Student: One tyrosine stands out on a helix of this target, the RNA polymerase alpha subunit C-terminal domain-containing protein. How does the antibody Fv meet it?

Target: MEYEDFLDKLSNPARNALEYEGINNFEKLASLRKKELLSIHGIGPKSLPIVIECLNNVGMKLRE

Starting design: VH: QVQLVQSGAEVKKPGASVKVSCKAFGYSFANDVVHWVRQAPGQGLEWVGWISPNGRTTNYAQKFQGRVTMTRDTSISTAYMELSRLRSDDTAVYYCARLLKLIPLKPEPEYWGQGTMVTVSS VL: DIQMTQSPSSVSASVGDRVTIACRASQSVGTGLNWYQQRPGKAPQLLIYAASRLQSGVPSRFSGSGSGTDFTLTINSLQPEDFATYYCQQAYSMTPTFGGGTKLEIK

Co-folded model of the target and the binder:
């Protein structure tokens, strides 16, 4: 799955928030802890399941 | 050493458009948003908008919606801001900037261009 | 948009003085608050980020405090190079906004 395909699954606020923070690939996304991800303005709890699912699809997970 | 170098001063008449450029040196421009901030003479700082690293996403302050267009060309490490239907109260210094990200574990320096004076007068 | 209100709009002080500048946000910004110094004819320069952390190269006489809606910049022993305009800026949202500025003038 391409990173752009992941972004397309997010709400526009959540997509914009990740782009604003410069998180533009799965490696950068996986470098975040859950608390760090949820602290981003525009990332709500509905985004978390999508992030986890898409990271799993590429063999990655959020940092513990 | 990182630098943001902006195009030169412009004098415009009301109703015209202006396009300001901002070229990055010594740093990978492709990884961060570019902000535009203006400052009218003797006044405070006013955020205009930002453009995403890939150029596909823009976010403009409400007062500039419909009049501002931000673009970028990563092949030459350059961002642009175009403001249309200029009015005298658009007279300002326009800055491009790389502002600090919300999630740095350690701070990186912010970078600001030197500013571009845009004067709108009849 | 998150409105940022700075006070005072100007302050007159002498070298060696202690100066405090206040910034209030219209809603909580957590610790997402930056302070900038701007000298005449120059671009703004970041002094303080995350409310209280000094940017690299900033003298320790500068300090920031606060969280939520109320923030303070303090200069503890004013030097001649500190006479400038100071802005707060919220970095919490994707639409950053600046305070109106505080001009610090030599007495």
């Amino acid at each position: 799955m391409e990173y752009e395909d992941f972004l397309d699954k997010l709400s526009n606020p959540a997509r914009n928030a990740l782009e604003y923070e410069g998180i533009n690939n799965f490696e950068k996304l996986a470098s975040l802890r859950k608390k760090e991800l949820l602290s981003i303005h525009g990332i709500g709890p509905k985004s978390l399941p999508i992030v986890i699912e898409c990271l799993n699809n590429v063999g990655m997970k959020l940092r513990e | 050493q990182v630098q943001l170098v902006q195009s030169g001063a412009e004098v415009k008449k009301p109703g015209a458009s202006v396009k300001v450029s901002c070229k990055a040196f010594g740093y990978s421009f492709a990884n961060d948003v570019v902000h535009w901030v203006r400052q009218a003479p003797g006044q405070g700082l006013e955020w205009v908008g930002w453009i995403s690293p890939n150029g596909r996403t823009t976010n403009y302050a409400q007062k500039f919606q419909g009049r501002v267009t931000m673009t970028r060309d990563t092949s030459i490490s350059t961002a642009y801001m175009e403001l249309s239907r200029l009015r005298s109260d658009d007279t300002a210094v326009y800055y491009c900037a790389r502002l600090l990200k919300l999630i740095p574990l350690k701070p990186e320096p912010e970078y600001w261009g030197q500013g571009t004076m845009v004067t709108v007068s009849s | 948009d998150i409105q940022m209100t700075q006070s005072p709009s100007s302050v007159s002080a002498s070298v060696g003085d202690r100066v405090t500048i206040a910034c209030r946000a219209s809603q909580s910004v957590g610790t997402g608050l930056n302070w900038y110094q701007q000298r005449p004819g120059k671009a703004p320069q970041l002094l303080i980020y995350a409310a209280s952390r000094l940017q690299s190269g900033v003298p320790s006489r500068f300090s920031g405090s606060g969280s939520g809606t109320d923030f303070t910049l303090t200069i503890n022993s004013l030097q001649p190079e500190d006479f400038a305009t100071y802005y707060c800026q919220q970095a919490y949202s994707m639409t950053p906004t600046f305070g109106g500025g505080t001009k610090l003038e030599i007495k």

Tutor: That is Y20, and H:V33, H:H35, H:W50 and L:M94 all rest against it. H: and L: mark the antibody's heavy and light chains, target residues have no prefix, and numbering is sequential along each chain. The structures are computed, not measured, as is every verdict on whether a mutation strengthens, weakens or maintains binding.

Student: What does H:S52A do?

Tutor: It is predicted to be tolerated, with no gain, so the start remains our working design. The CDR-H2 serine only grazes E19, and alanine makes no lasting contact. Hydrogen bonds appear from H:N31 to N24 and H:N54 to E19 without lifting the rank.

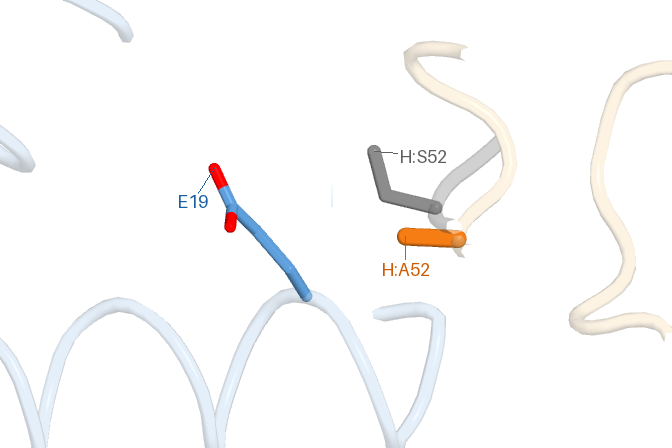
H:S52A beside E19, with the old side chain gray, the new one orange and target residues blue. Throughout, dashed lines are the polar contacts of just the one model drawn; only those that persist from model to model count as bonds in the text.

Student: And H:W50E?

Tutor: This mutant ranks lower. The CDR-H2 tryptophan lies against Y20, whereas with glutamate the complex cannot be placed reliably. Losing a broad aromatic surface is a plausible cause.

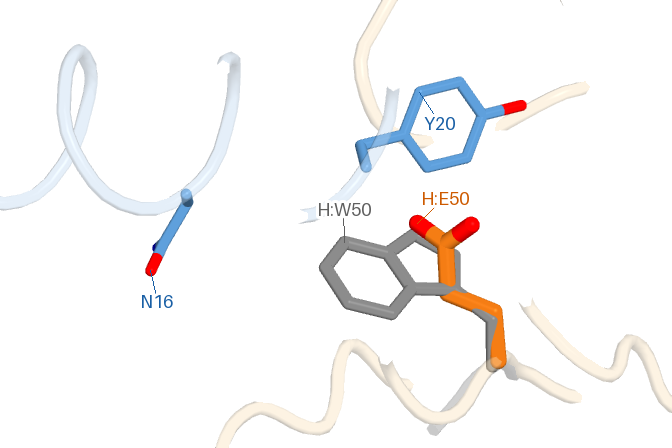
H:W50E laid onto the earlier design's pose, with N16 and Y20.

Student: What about H:W50L+L:Y92S?

Tutor: Predicted affinity is lower. The pair removes the rings that meet Y20 and H41, respectively, and no dependable binding geometry emerges. That fits a need for the tryptophan, though either mutation could be responsible.

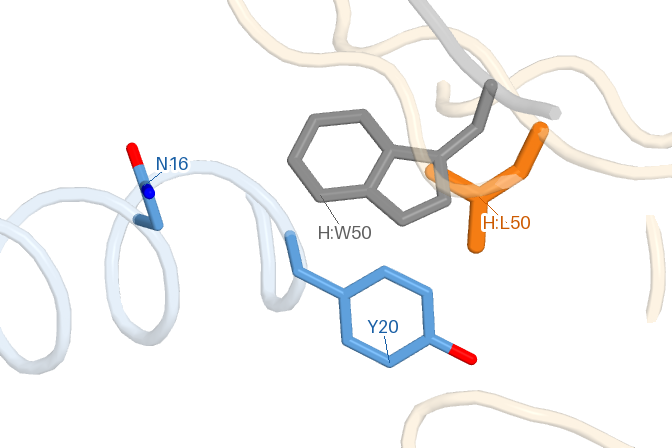
H:W50L with N16 and Y20.

Student: How does H:N54D fare?

Tutor: It ranks about level and is not kept. Asparagine brushes E19 from CDR-H2, while aspartate has no steady partner. The added negative charge seems to matter little with so loose a contact.

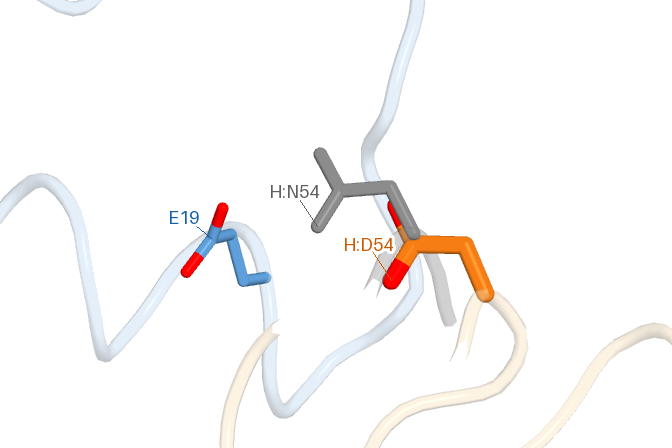
H:N54D with E19.

Student: And H:V33L, in CDR-H1?

Tutor: Predicted affinity is essentially unchanged, so valine stays. Both side chains touch Y20, which suggests room for an extra carbon but no reward for it.

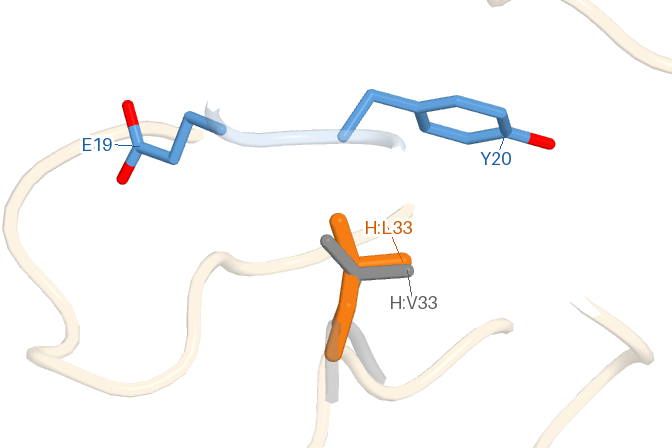
H:V33L with E19 and Y20.

Student: What happens with L:M94S?

Tutor: It ranks far higher and becomes the working design. In CDR-L3, methionine contacts N16, A17 and Y20, and serine keeps N16 and Y20. Backbone hydrogen bonds now link L:A91 to Y20 and H:N31 to N24, H:R56 rests against E4, and H:V33 leaves Y20. The smaller side chain may let the target helix settle more comfortably against the loop.

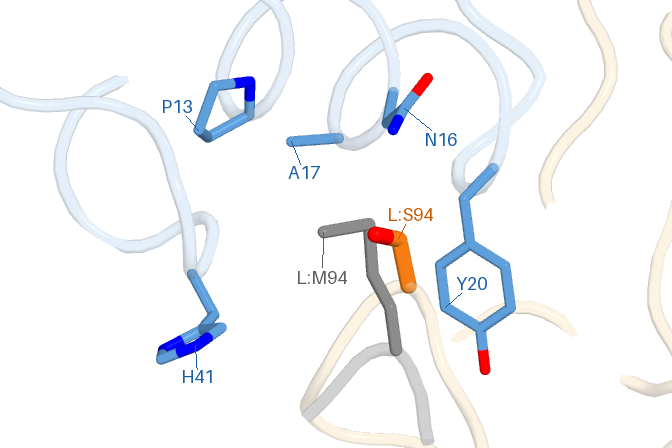
L:M94S with P13, N16, A17, Y20 and H41.

Student: What about H:L102F+H:I103L, in CDR-H3?

Tutor: By the model, this mutant is far more likely to bind, and both mutations are carried forward. Both positions retain their backbone hydrogen bonds to E21, while the side chain at H:103 shifts from E21 and I40 to E36 and I40. Leucine's branching may suit that helix better, but the credit cannot be divided between the two mutations.

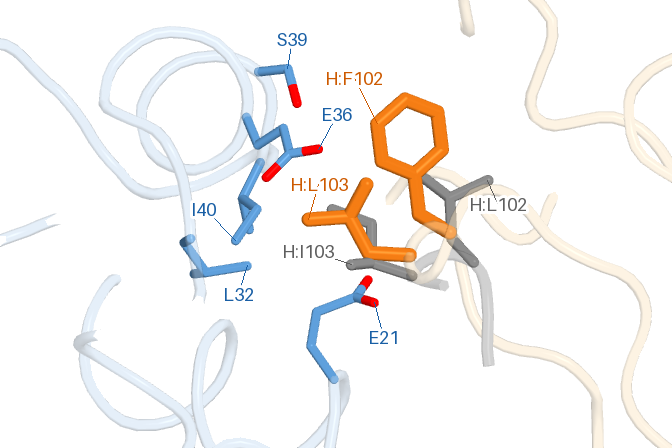
H:L102F+H:I103L with E21, L32, E36, S39 and I40.

Student: And H:S52L?

Tutor: That is predicted to be severely damaging. Where serine hardly reaches E19, leucine presses on E19 and Y20. H:V33 and H:H35 gain interactions with Y20, but H:W50 loses N16 and E19, and H:A30 loses its backbone hydrogen bond to N24. Since alanine is tolerated in the starting design, the likely trouble is bulk crowding the tryptophan.

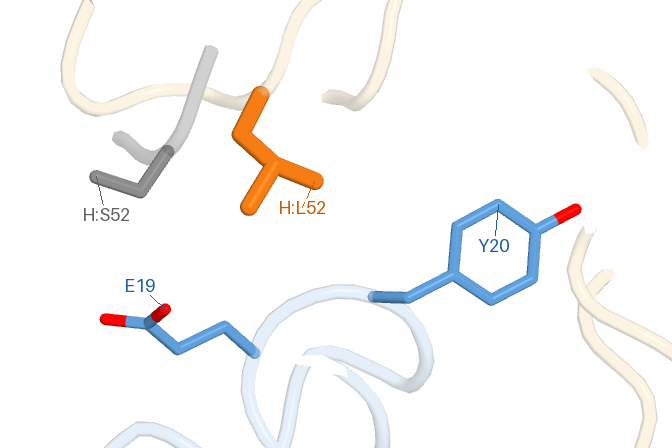
H:S52L with E19 and Y20.

Student: How does H:F102I+H:L103F compare?

Tutor: It ranks below the working design. H:102 gives up its backbone hydrogen bond and only skims E21. H:F103 keeps its own bond but lies on S39 and I40 instead of E36 and I40. The bond from H:A30 to N24 also goes, while one forms between the L:S93 backbone and Y20. Moving the ring along the loop may disturb its hold on E21.

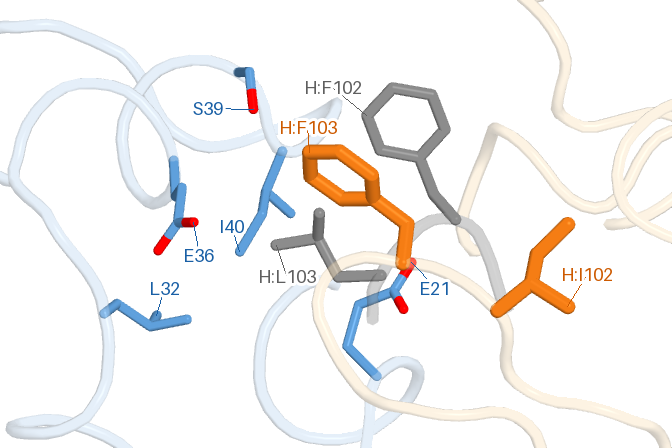
H:F102I+H:L103F with E21, L32, E36, S39 and I40.

Student: What of H:R56L+H:L103P?

Tutor: Predicted affinity is far lower. In the working design, H:R56 meets E4, and H:L103 touches E36 and I40 while bonding to E21. The mutant has no trustworthy pose to inspect. Proline lacks a backbone NH to donate, and leucine removes a positive charge beside E4, so either could contribute.

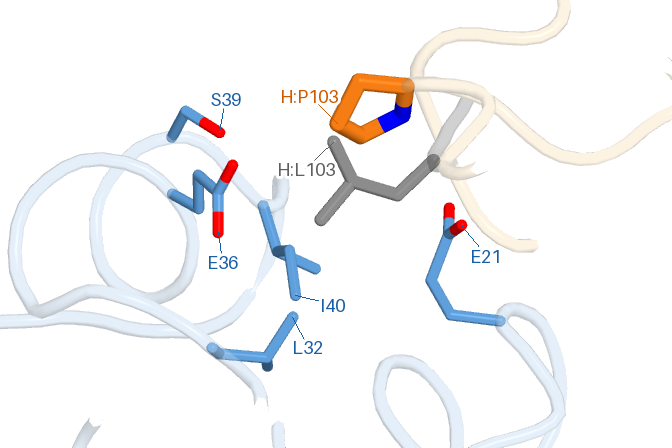
H:L103P laid onto the earlier design's pose, with E21, L32, E36, S39 and I40.

Student: And L:S94M?

Tutor: This reversal ranks far lower, so serine stays. Methionine regains A17, H:V33 returns to Y20 and H:L105 reaches K28, but H:W50 loses N16 and E19, and H:A30 loses N24. A longer side chain can touch more of the target yet apparently spoil its neighbours' fit.

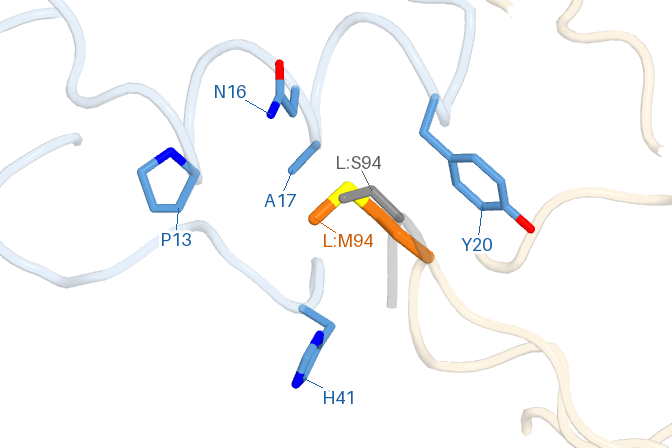
L:S94M with P13, N16, A17, Y20 and H41.

Student: What does H:R56K do?

Tutor: The mutant is about as likely to bind, by the model, and arginine is retained. Both residues lie against E4 from CDR-H2, so either long, positive side chain seems adequate beside that acid.

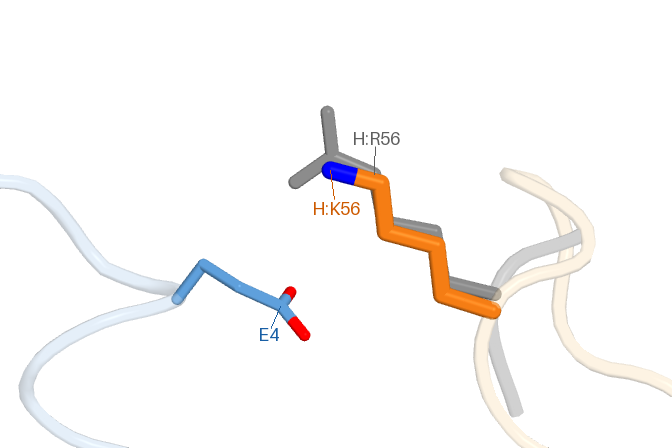
H:R56K with E4.

Student: And H:N31Y?

Tutor: It is predicted to be tolerated, but is not adopted. Asparagine hydrogen-bonds to K28, whereas tyrosine only grazes N24 and K28, and the bond from H:A30 to N24 disappears. The contacts don't explain why those losses cost so little.

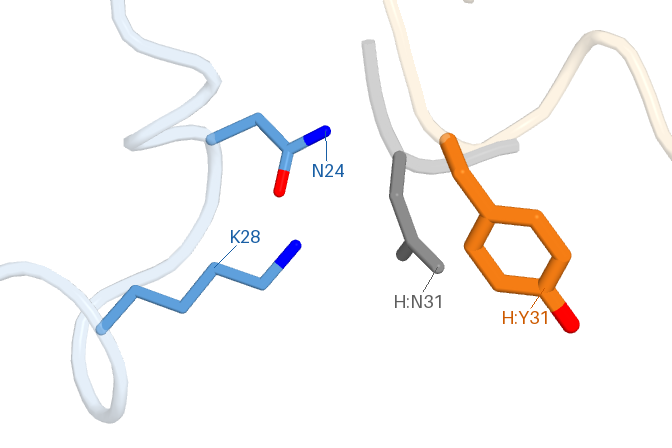
H:N31Y with N24 and K28.

Student: How about H:K101P?

Tutor: This mutation is predicted to be advantageous and joins the working design. Proline touches Y20 and E21 just as lysine does, and H:L105 gains a contact with L32. The ring may steady CDR-H3 in a shape that suits the target, which would explain a gain despite losing a positive charge near E21.

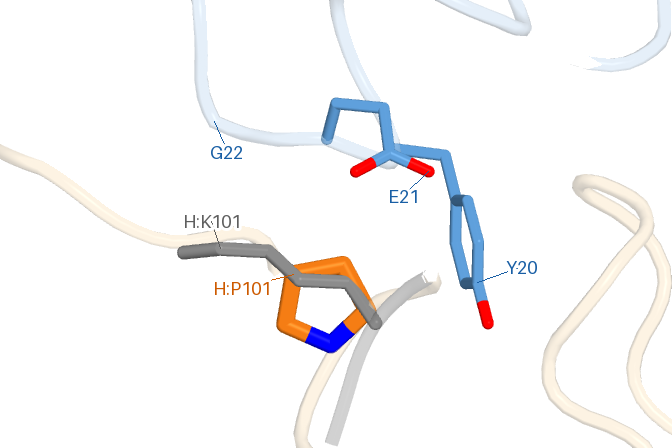
H:K101P with Y20, E21 and G22.

Student: And H:A30T+L:S94M?

Tutor: The model makes it less likely to bind. Threonine merely brushes N24, losing alanine's backbone hydrogen bond, and methionine again adds A17. The L:S93 backbone gains a bond to Y20, but H:W50 leaves E19, and hydrogen bonds from H:N54 to E4 and H:T57 to R15 vanish. Methionine is the likelier cause, given its effect alone, while threonine's share is unknown.

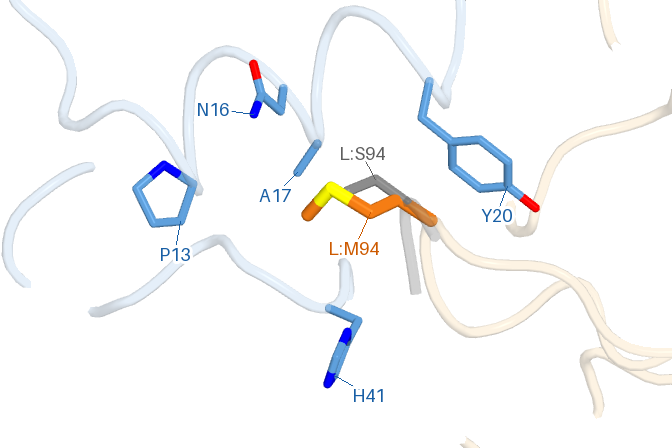
L:S94M, from H:A30T+L:S94M, with P13, N16, A17, Y20 and H41.

Student: Which design ranks highest overall?

Tutor: The one carrying H:K101P+H:L102F+H:I103L+L:M94S. It ranks far above the start, and its interface is predicted with confidence.

Final design: VH: QVQLVQSGAEVKKPGASVKVSCKAFGYSFANDVVHWVRQAPGQGLEWVGWISPNGRTTNYAQKFQGRVTMTRDTSISTAYMELSRLRSDDTAVYYCARLLPFLPLKPEPEYWGQGTMVTVSS VL: DIQMTQSPSSVSASVGDRVTIACRASQSVGTGLNWYQQRPGKAPQLLIYAASRLQSGVPSRFSGSGSGTDFTLTINSLQPEDFATYYCQQAYSSTPTFGGGTKLEIK

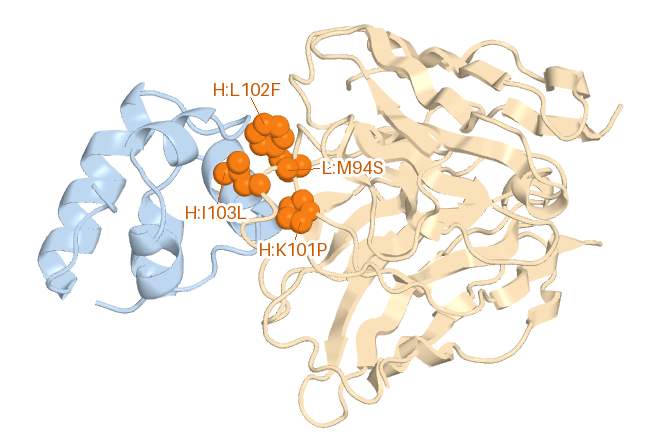
The final complex, with the target pale blue, the binder pale orange and side chains that differ from the start as orange spheres.

Student: So what does this target want from a binder?

Tutor: The predictions favor a close but uncrowded fit around Y20, supplied by H:H35, H:W50, H:P101, L:S94 and L:P96, with a backbone hydrogen bond from L:A91. That means keeping the large aromatic at H:50 and small side chains at L:94 and H:52.

In CDR-H3 they favor proline at H:101, followed by phenylalanine and leucine, whose backbones bond to E21 while their hydrophobic side chains cover E36, S39 and I40. Around the edge, H:T57 bonds to R15 and E19, L:Y92 and L:S93 meet H41, and either arginine or lysine at H:56 suits E4. H:31, H:33 and H:54 each accept the one substitution tried.

They disfavor methionine at L:94, leucine at H:52 and glutamate at H:50. On the less direct evidence of paired mutations, they also argue against proline at H:103 or shifting the aromatic ring there from H:102.